The target is a biliverdin-producing heme oxygenase from Rhodospirillaceae, an enzyme that breaks down heme. Its site is a patch of helices and adjoining loops, and the binder is a nanobody.

Target sequence: MTVHPDLTASSAAGDEAALSTPDDADRAGGDPVLMARLRAATRDVHDALHEHHALGDLLAPSLGARRYRHILECFDGFLAAAEREVLVPADGWFAANGFHRVSRRYDLARDLTDLREAGAAPPPEPAPERPPGGLGVAPGEGAALGVLYVVEGSRLGGRGLARHLGRALPRSSAMATRFLGSPGVDIGAHWRQVGALINTLGRDPARADAAVGAACAAFSALTAWFDEAP

Starting nanobody: QVQLVESGGGLVQPGGSLRLSCAASGFTVSTYSMTWVRQAPGKGPEWIATIFKDGHTTYADSTKGRFTISRDNAKNTLYLQMTSLKPEDTALYYCARGSNFQLFLLGFKYRGPGTQVTVSS

Predicted structure:
Amino acid sequence: MTVHPDLTASSAAGDEAALSTPDDADRAGGDPVLMARLRAATRDVHDALHEHHALGDLLAPSLGARRYRHILECFDGFLAAAEREVLVPADGWFAANGFHRVSRRYDLARDLTDLREAGAAPPPEPAPERPPGGLGVAPGEGAALGVLYVVEGSRLGGRGLARHLGRALPRSSAMATRFLGSPGVDIGAHWRQVGALINTLGRDPARADAAVGAACAAFSALTAWFDEAP
Amino acid sequence: QVQLVESGGGLVQPGGSLRLSCAASGFTVSTYSMTWVRQAPGKGPEWIATIFKDGHTTYADSTKGRFTISRDNAKNTLYLQMTSLKPEDTALYYCARGSNFQLFLLGFKYRGPGTQVTVSS
Repeated sequence: MTVHPDLTASSAAGDEAALSTPDDADRAGGDPVLMARLRAATRDVHDALHEHHALGDLLAPSLGARRYRHILECFDGFLAAAEREVLVPADGWFAANGFHRVSRRYDLARDLTDLREAGAAPPPEPAPERPPGGLGVAPGEGAALGVLYVVEGSRLGGRGLARHLGRALPRSSAMATRFLGSPGVDIGAHWRQVGALINTLGRDPARADAAVGAACAAFSALTAWFDEAP
Repeated sequence: QVQLVESGGGLVQPGGSLRLSCAASGFTVSTYSMTWVRQAPGKGPEWIATIFKDGHTTYADSTKGRFTISRDNAKNTLYLQMTSLKPEDTALYYCARGSNFQLFLLGFKYRGPGTQVTVSS
């Protein structure tokens, strides 16, 4: 169901539908694959994140460049922690299994630079570099799969947001949508690759259990990050 | 089970006021974002206002300054106070559990059947 003309299903819901996880039929006669477990286990924390007003502000008519910069700074703090603490230590392991991770922070840094150059005032308090208590995730192979799910899953629906913001933001800030828009990325193919990796490497039960815990913790940490910078 | 039931709609003259109510059961309204949506005949749904868990509110441009979203946690009820009503406000109004962000991405899983508001001279 779509509510706003600029927020149509073809903008966001189409991207979500095209990027569905592997078919649940893969679990016929056995336990669900890790991607299915991740989706089910993170549903409540994912919904809680999506109910946070900071994300609602991205779609509010009142959104200005200052508030948008602040929201992006919150994402950057979370991603800095997630990448430094969990994903970067696992990049050799990902590469050995055919997955060459590209940091989400490159696009974000370019967006933040554009917003700074456009004169967007800094927030009254800078976003914290990490939430209180850190990411809450010990590094390891399972944690890496769980955090990867959250970080790469954050691309889903972003193109619709980027199109909306390109129209809604002041012209000087309208180009700062690279993080959300994932330019140059085939999001469907990328998400299928991530899902296949997670399912393959997540066949180890201990690794799968750790991945589920880490994904829930990562969603909760991102929500806490927005709570610290309301 | 989760249920949402709207009331307070009706026929009103231009410039008039109405207060819509949305009685919730099966969950506590203060623990979720809550949203009002309207849908006029032959048109797609239009987001009106969201009140977030922390009390923050946000409004569509078409209704800003005229409509106020609020909640009464003791009565587990969401409200939409509408003033300065115009004929283009004529629509079926329904409440939903979730934020405007969730509607944008996924639609609402829990919504009420709606209450009709008709603004006519």

Nothing here is measured: all structures and effects on binding are a model's predictions. Residues are numbered sequentially along each chain, not by an antibody scheme.

## Mutant 1: S33A

In the binder's CDR1, S33 rests against target E51, hydrogen-bonding through both backbone and side chain. What does S33A do?

Prediction: The mutant ranks far better and is carried forward. A33 keeps the packing and the backbone bond, suggesting that a small nonpolar group fits here better than a hydroxyl.

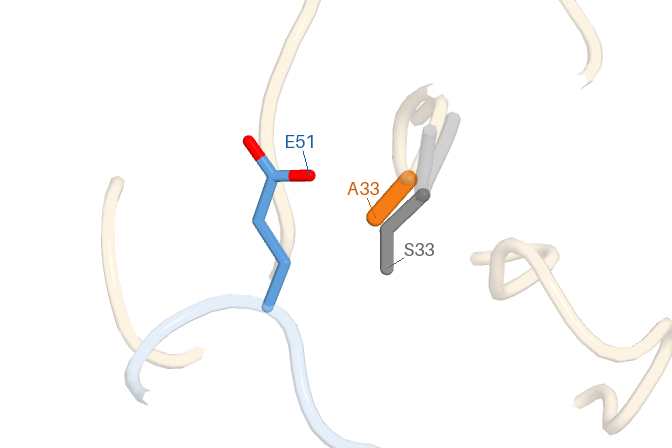
S33A beside target E51, with the old side chain gray, the new one orange and target residues blue. Throughout, dashed lines are the polar contacts of just the one model drawn; only those that persist from model to model count as bonds in the text.

## Mutant 2: F104G

F104 in CDR3 nestles against target L7, L59, G160 and L161. How does F104G fare?

Prediction: It is far less likely to bind, by the model, and cannot be placed reliably. Glycine probably leaves this leucine-rich patch uncovered.

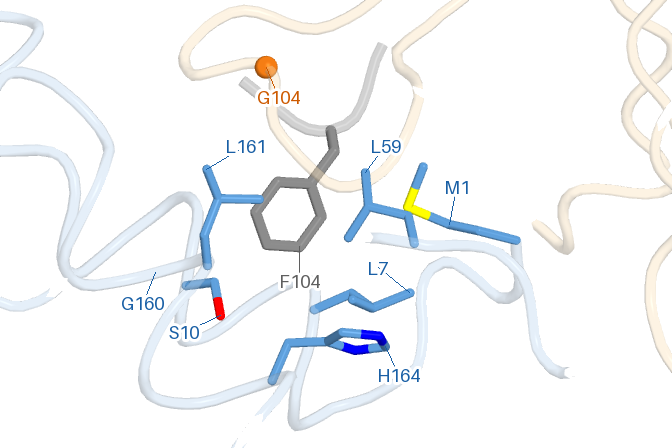
F104G overlaid on the earlier pose, near target L7, L59 and L161.

## Mutant 3: CDR2 and CDR3

Binder F52 lies against target E51, H52, H53 and G56. S99 hydrogen-bonds to the target's H50 backbone, Q102 touches its H50 and E51, and F104 covers its leucines. What about F52T, S99L, Q102R and F104Y together?

Prediction: The calculation strongly disfavors them. No dependable pose emerges, and no single substitution can be blamed.

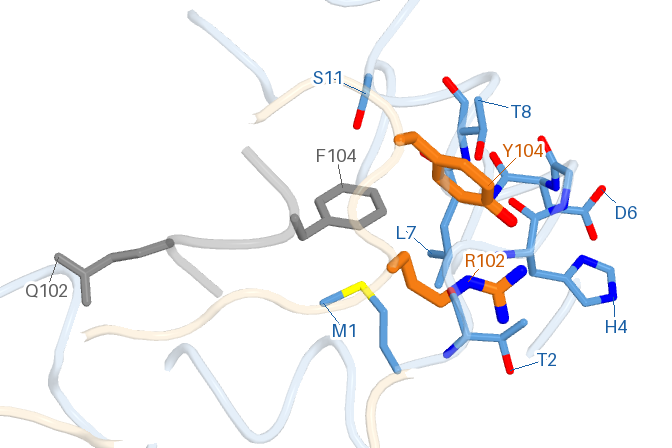
F104Y and Q102R overlaid on the earlier pose, near target D6, L7 and T8.

## Mutant 4: Three rings and a serine

Binder Y59 grazes target P61, while F101 contacts target H50, L55, L59 and L161. What if Y59H and F101M accompany S99D and F104I?

Prediction: This set ranks far worse, with its placement uncertain. Losing both CDR3 phenylalanines may thin the hydrophobic contact, though their effect is not isolated.

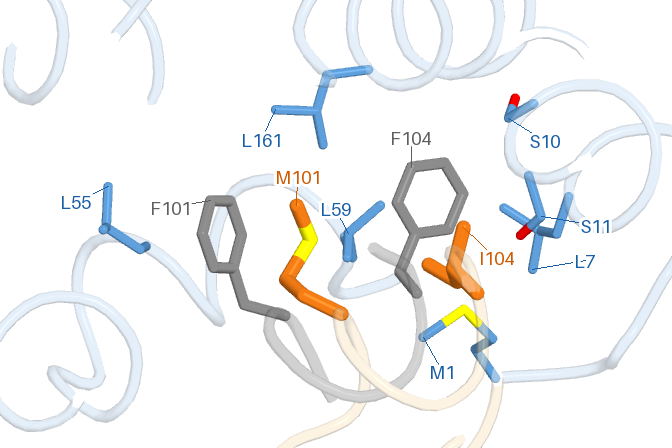
F104I and F101M overlaid on the earlier pose, near target L55, L59 and L161.

## Mutant 5: All three loops

Binder Y32 and T58 only brush target E51 and A60, respectively. D54 hydrogen-bonds to target H53, and S99 to target H50. How do Y32M, D54Q, T58S and S99R compare?

Prediction: Binding is far less likely, by the model, which finds no convincing pose. Longer side chains at 54 and 99 may break those bonds.

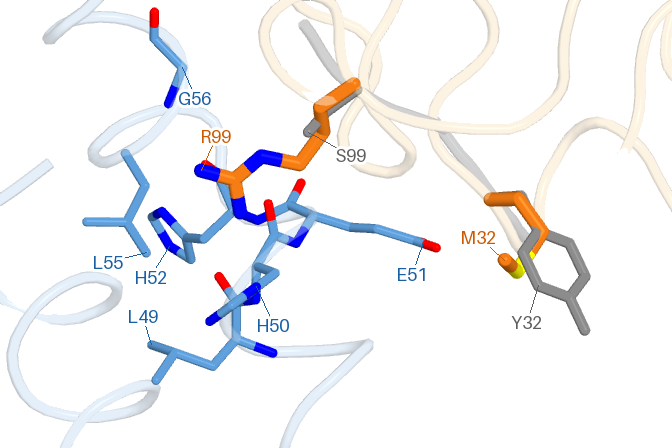
S99R and Y32M overlaid on the earlier pose, near target H50 and E51.

## Mutant 6: Y32W

Binder Y32 scarcely reaches target E51. What happens with Y32W alone?

Prediction: It ranks far worse. W32 does lean on E51, but binder F104 loses target L7, so the bulkier ring may unsettle the interface elsewhere.

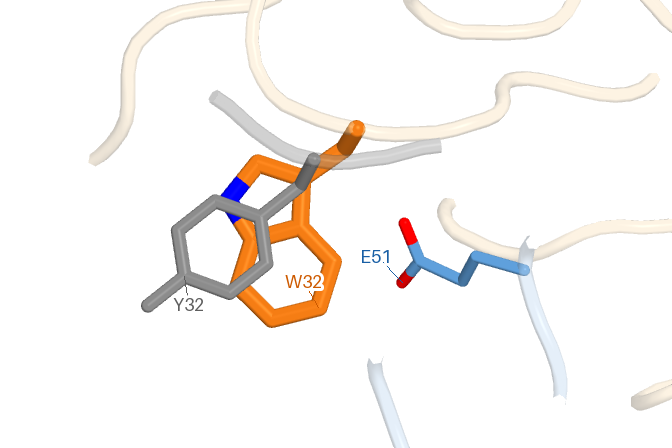
Y32W beside target E51.

## Mutant 7: F52Y

Binder F52 spans target E51, H52, H53 and G56. What does the added hydroxyl of F52Y do?

Prediction: The substitution is heavily disfavored by the calculation. The pose shifts: Y52 leaves target G56, D54 loses its bond to target H53, and F104 parts from target L7. With these neighbors, the hydroxyl seems hard to accommodate.

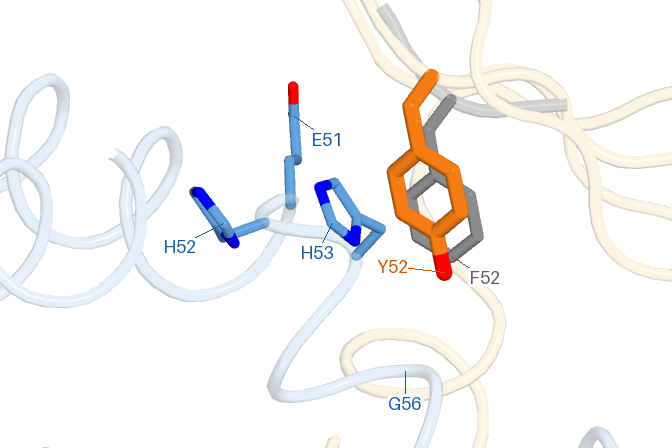
F52Y beside target E51, H52, H53 and G56.

## Mutant 8: N100F

N100 in CDR3 touches target G56 and hydrogen-bonds to its backbone. How does N100F rank?

Prediction: Far worse, and without a trustworthy pose. A phenyl ring cannot make asparagine's hydrogen bond and may crowd the target backbone.

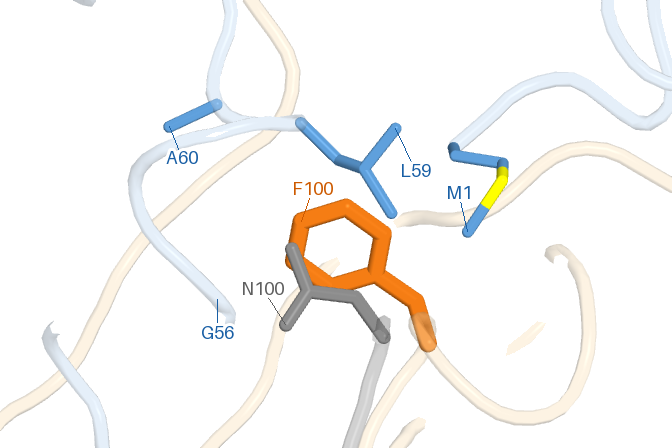
N100F overlaid on the earlier pose, near target G56, L59 and A60.

## Mutant 9: CDR1 and CDR3

Binder S99 and N100 hold the target's backbone, F101 meets its leucines, and Y32 skims its E51. What follows from Y32V, S99N, N100T and F101M?

Prediction: By the model, this mutant is much less likely to bind, and its position is unresolved. Even polar replacements may miss the backbone bonds, though the substitutions cannot be judged separately.

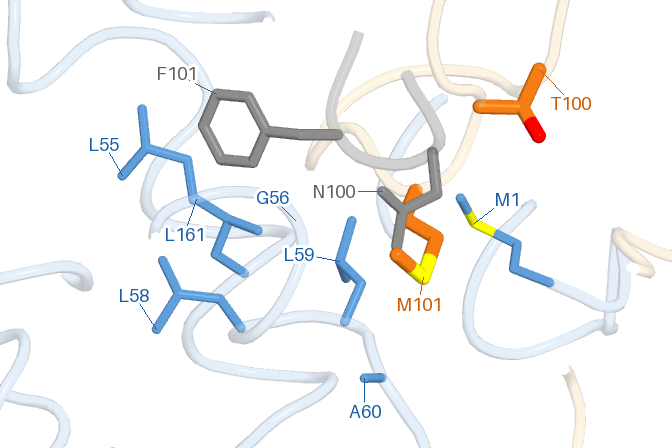
F101M and N100T overlaid on the earlier pose, near target L55, G56 and L59.

## Mutant 10: Aliphatic side chains

Binder F52 and N100 meet target G56, while F101 and F104 share target L59 and L161. How do F52M, N100L, F101L and F104V do?

Prediction: They rank far worse, with no reliable pose. Hydrophobicity alone apparently cannot replace ring shapes and a hydrogen bond.

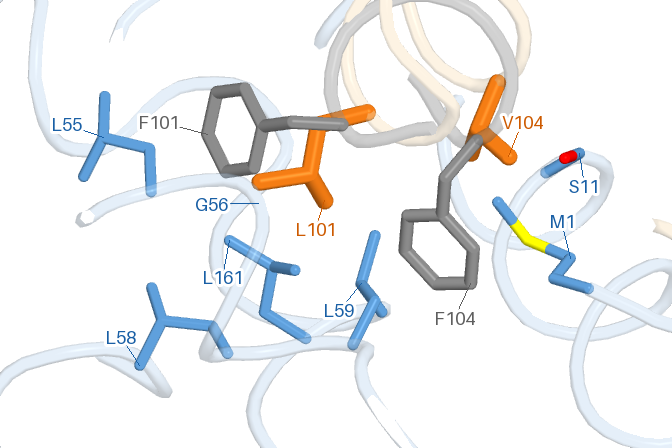
F104V and F101L overlaid on the earlier pose, near target L55, L59 and L161.

## Mutant 11: N100Y

Binder N100 bonds to the backbone of target G56. What about N100Y, a ring with a polar tip?

Prediction: The calculation strongly disfavors it and settles on no clear pose. As with phenylalanine, the ring is probably too large for the spot.

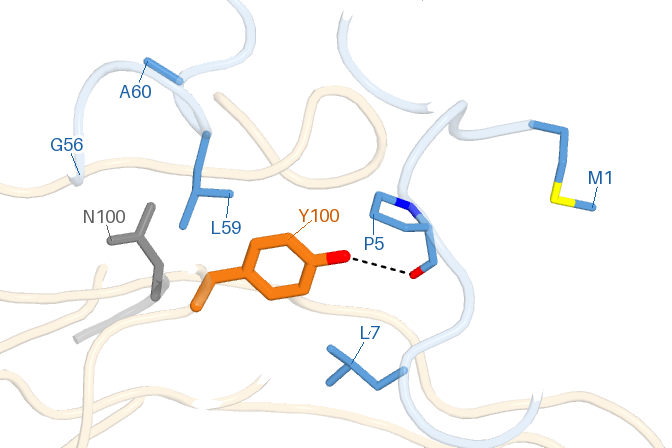
N100Y near target G56, L59 and A60.

## Mutant 12: T58N

T58 in CDR2 makes only glancing contact with target A60. What does T58N change?

Prediction: It ranks better, joining S33A in the best design so far. N58 rests on A60 and hydrogen-bonds to target D57 and the G56 backbone, probably because its amide reaches farther than threonine's hydroxyl.

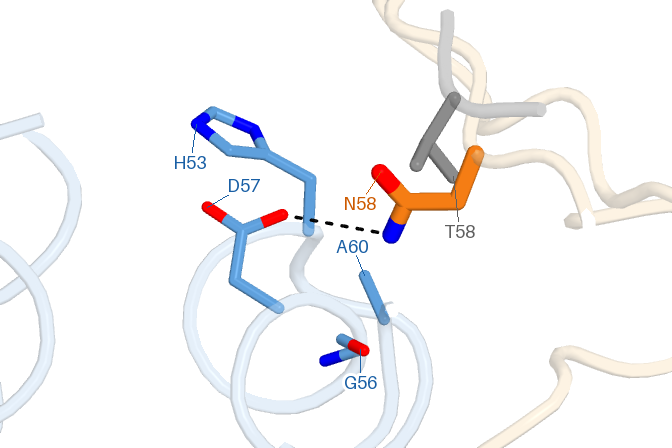
T58N beside target G56, D57 and A60.

## Mutant 13: CDR2 and CDR3 again

Binder N58 now bonds to target D57, and L103 touches target L7. F52 and F101 still meet the target's histidines and leucines. How do F52L, N58E, F101Y and L103D fare?

Prediction: They rank far worse, leaving the pose in doubt. E58 may repel target D57, and D103 would put charge against a leucine, but neither is tried alone.

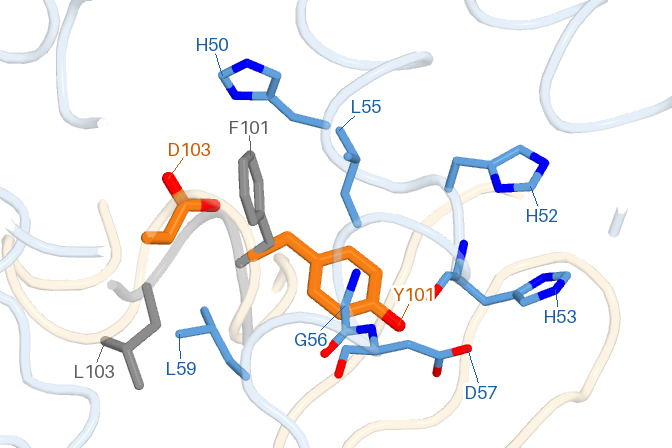
F101Y and L103D overlaid on the earlier pose, near target H50, L55 and L59.

## Mutant 14: Two rings and two leucines

In CDR3, L105 touches target G157 and L106 touches target A18. Binder Y32 brushes target E51, which F52 also contacts. What do Y32H, F52Y, L105M and L106G do together?

Prediction: The calculation favors the set, and all four are kept. H32 hydrogen-bonds to target E51, Y52 leaves E51 but retains target H52, H53 and G56, M105 stays on G157, and G106 has no lasting contact. The pose shifts, and binder N58 loses its bond to G56 while Q102 leaves E51.

The new bond may help, but the credit belongs to the group. F52Y ranks far worse alone, so its effect may depend on its neighbors.

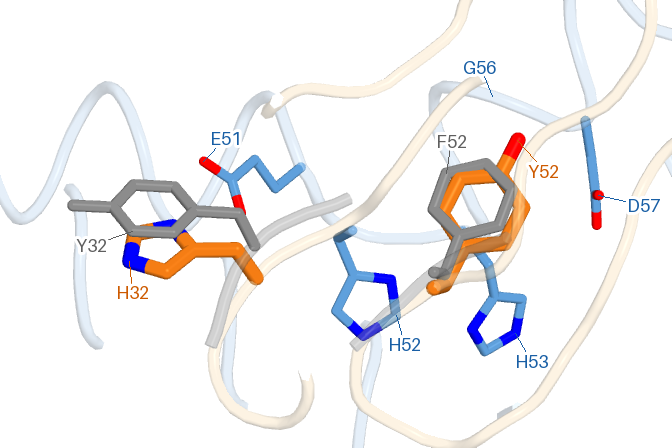
F52Y and Y32H beside target E51, H52, H53 and G56.

## What the target wants

The best design overall carries Y32H, S33A, F52Y, T58N, L105M and L106G. It ranks far better than the start, with a confidently predicted interface.

Final nanobody: QVQLVESGGGLVQPGGSLRLSCAASGFTVSTHAMTWVRQAPGKGPEWIATIYKDGHTNYADSTKGRFTISRDNAKNTLYLQMTSLKPEDTALYYCARGSNFQLFMGGFKYRGPGTQVTVSS

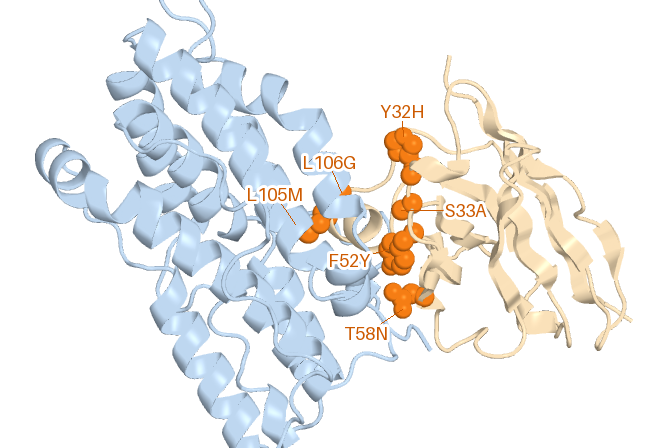
The final complex, with the target pale blue, the binder pale orange and side chains that differ from the start as orange spheres.

The predictions favor phenylalanines at binder positions 101 and 104, covering the patch around target L59 and L161. The evidence is most direct for F104, since F101 changes only in groups.

Around that core they favor short polar side chains: S99 and N100 for the target backbone at H50 and G56, D54 for target H53, and N58 for target D57. Near target E51 they favor a small alanine at 33 and, within the final combination, histidine at 32. An aromatic ring at 52 covers target H52 and H53.

They disfavor rings at binder position 100, tryptophan at 32, glycine at 104, and F52Y on its own. Every mutant that alters any of binder residues 99 to 104 ranks far worse, making that stretch the one to preserve.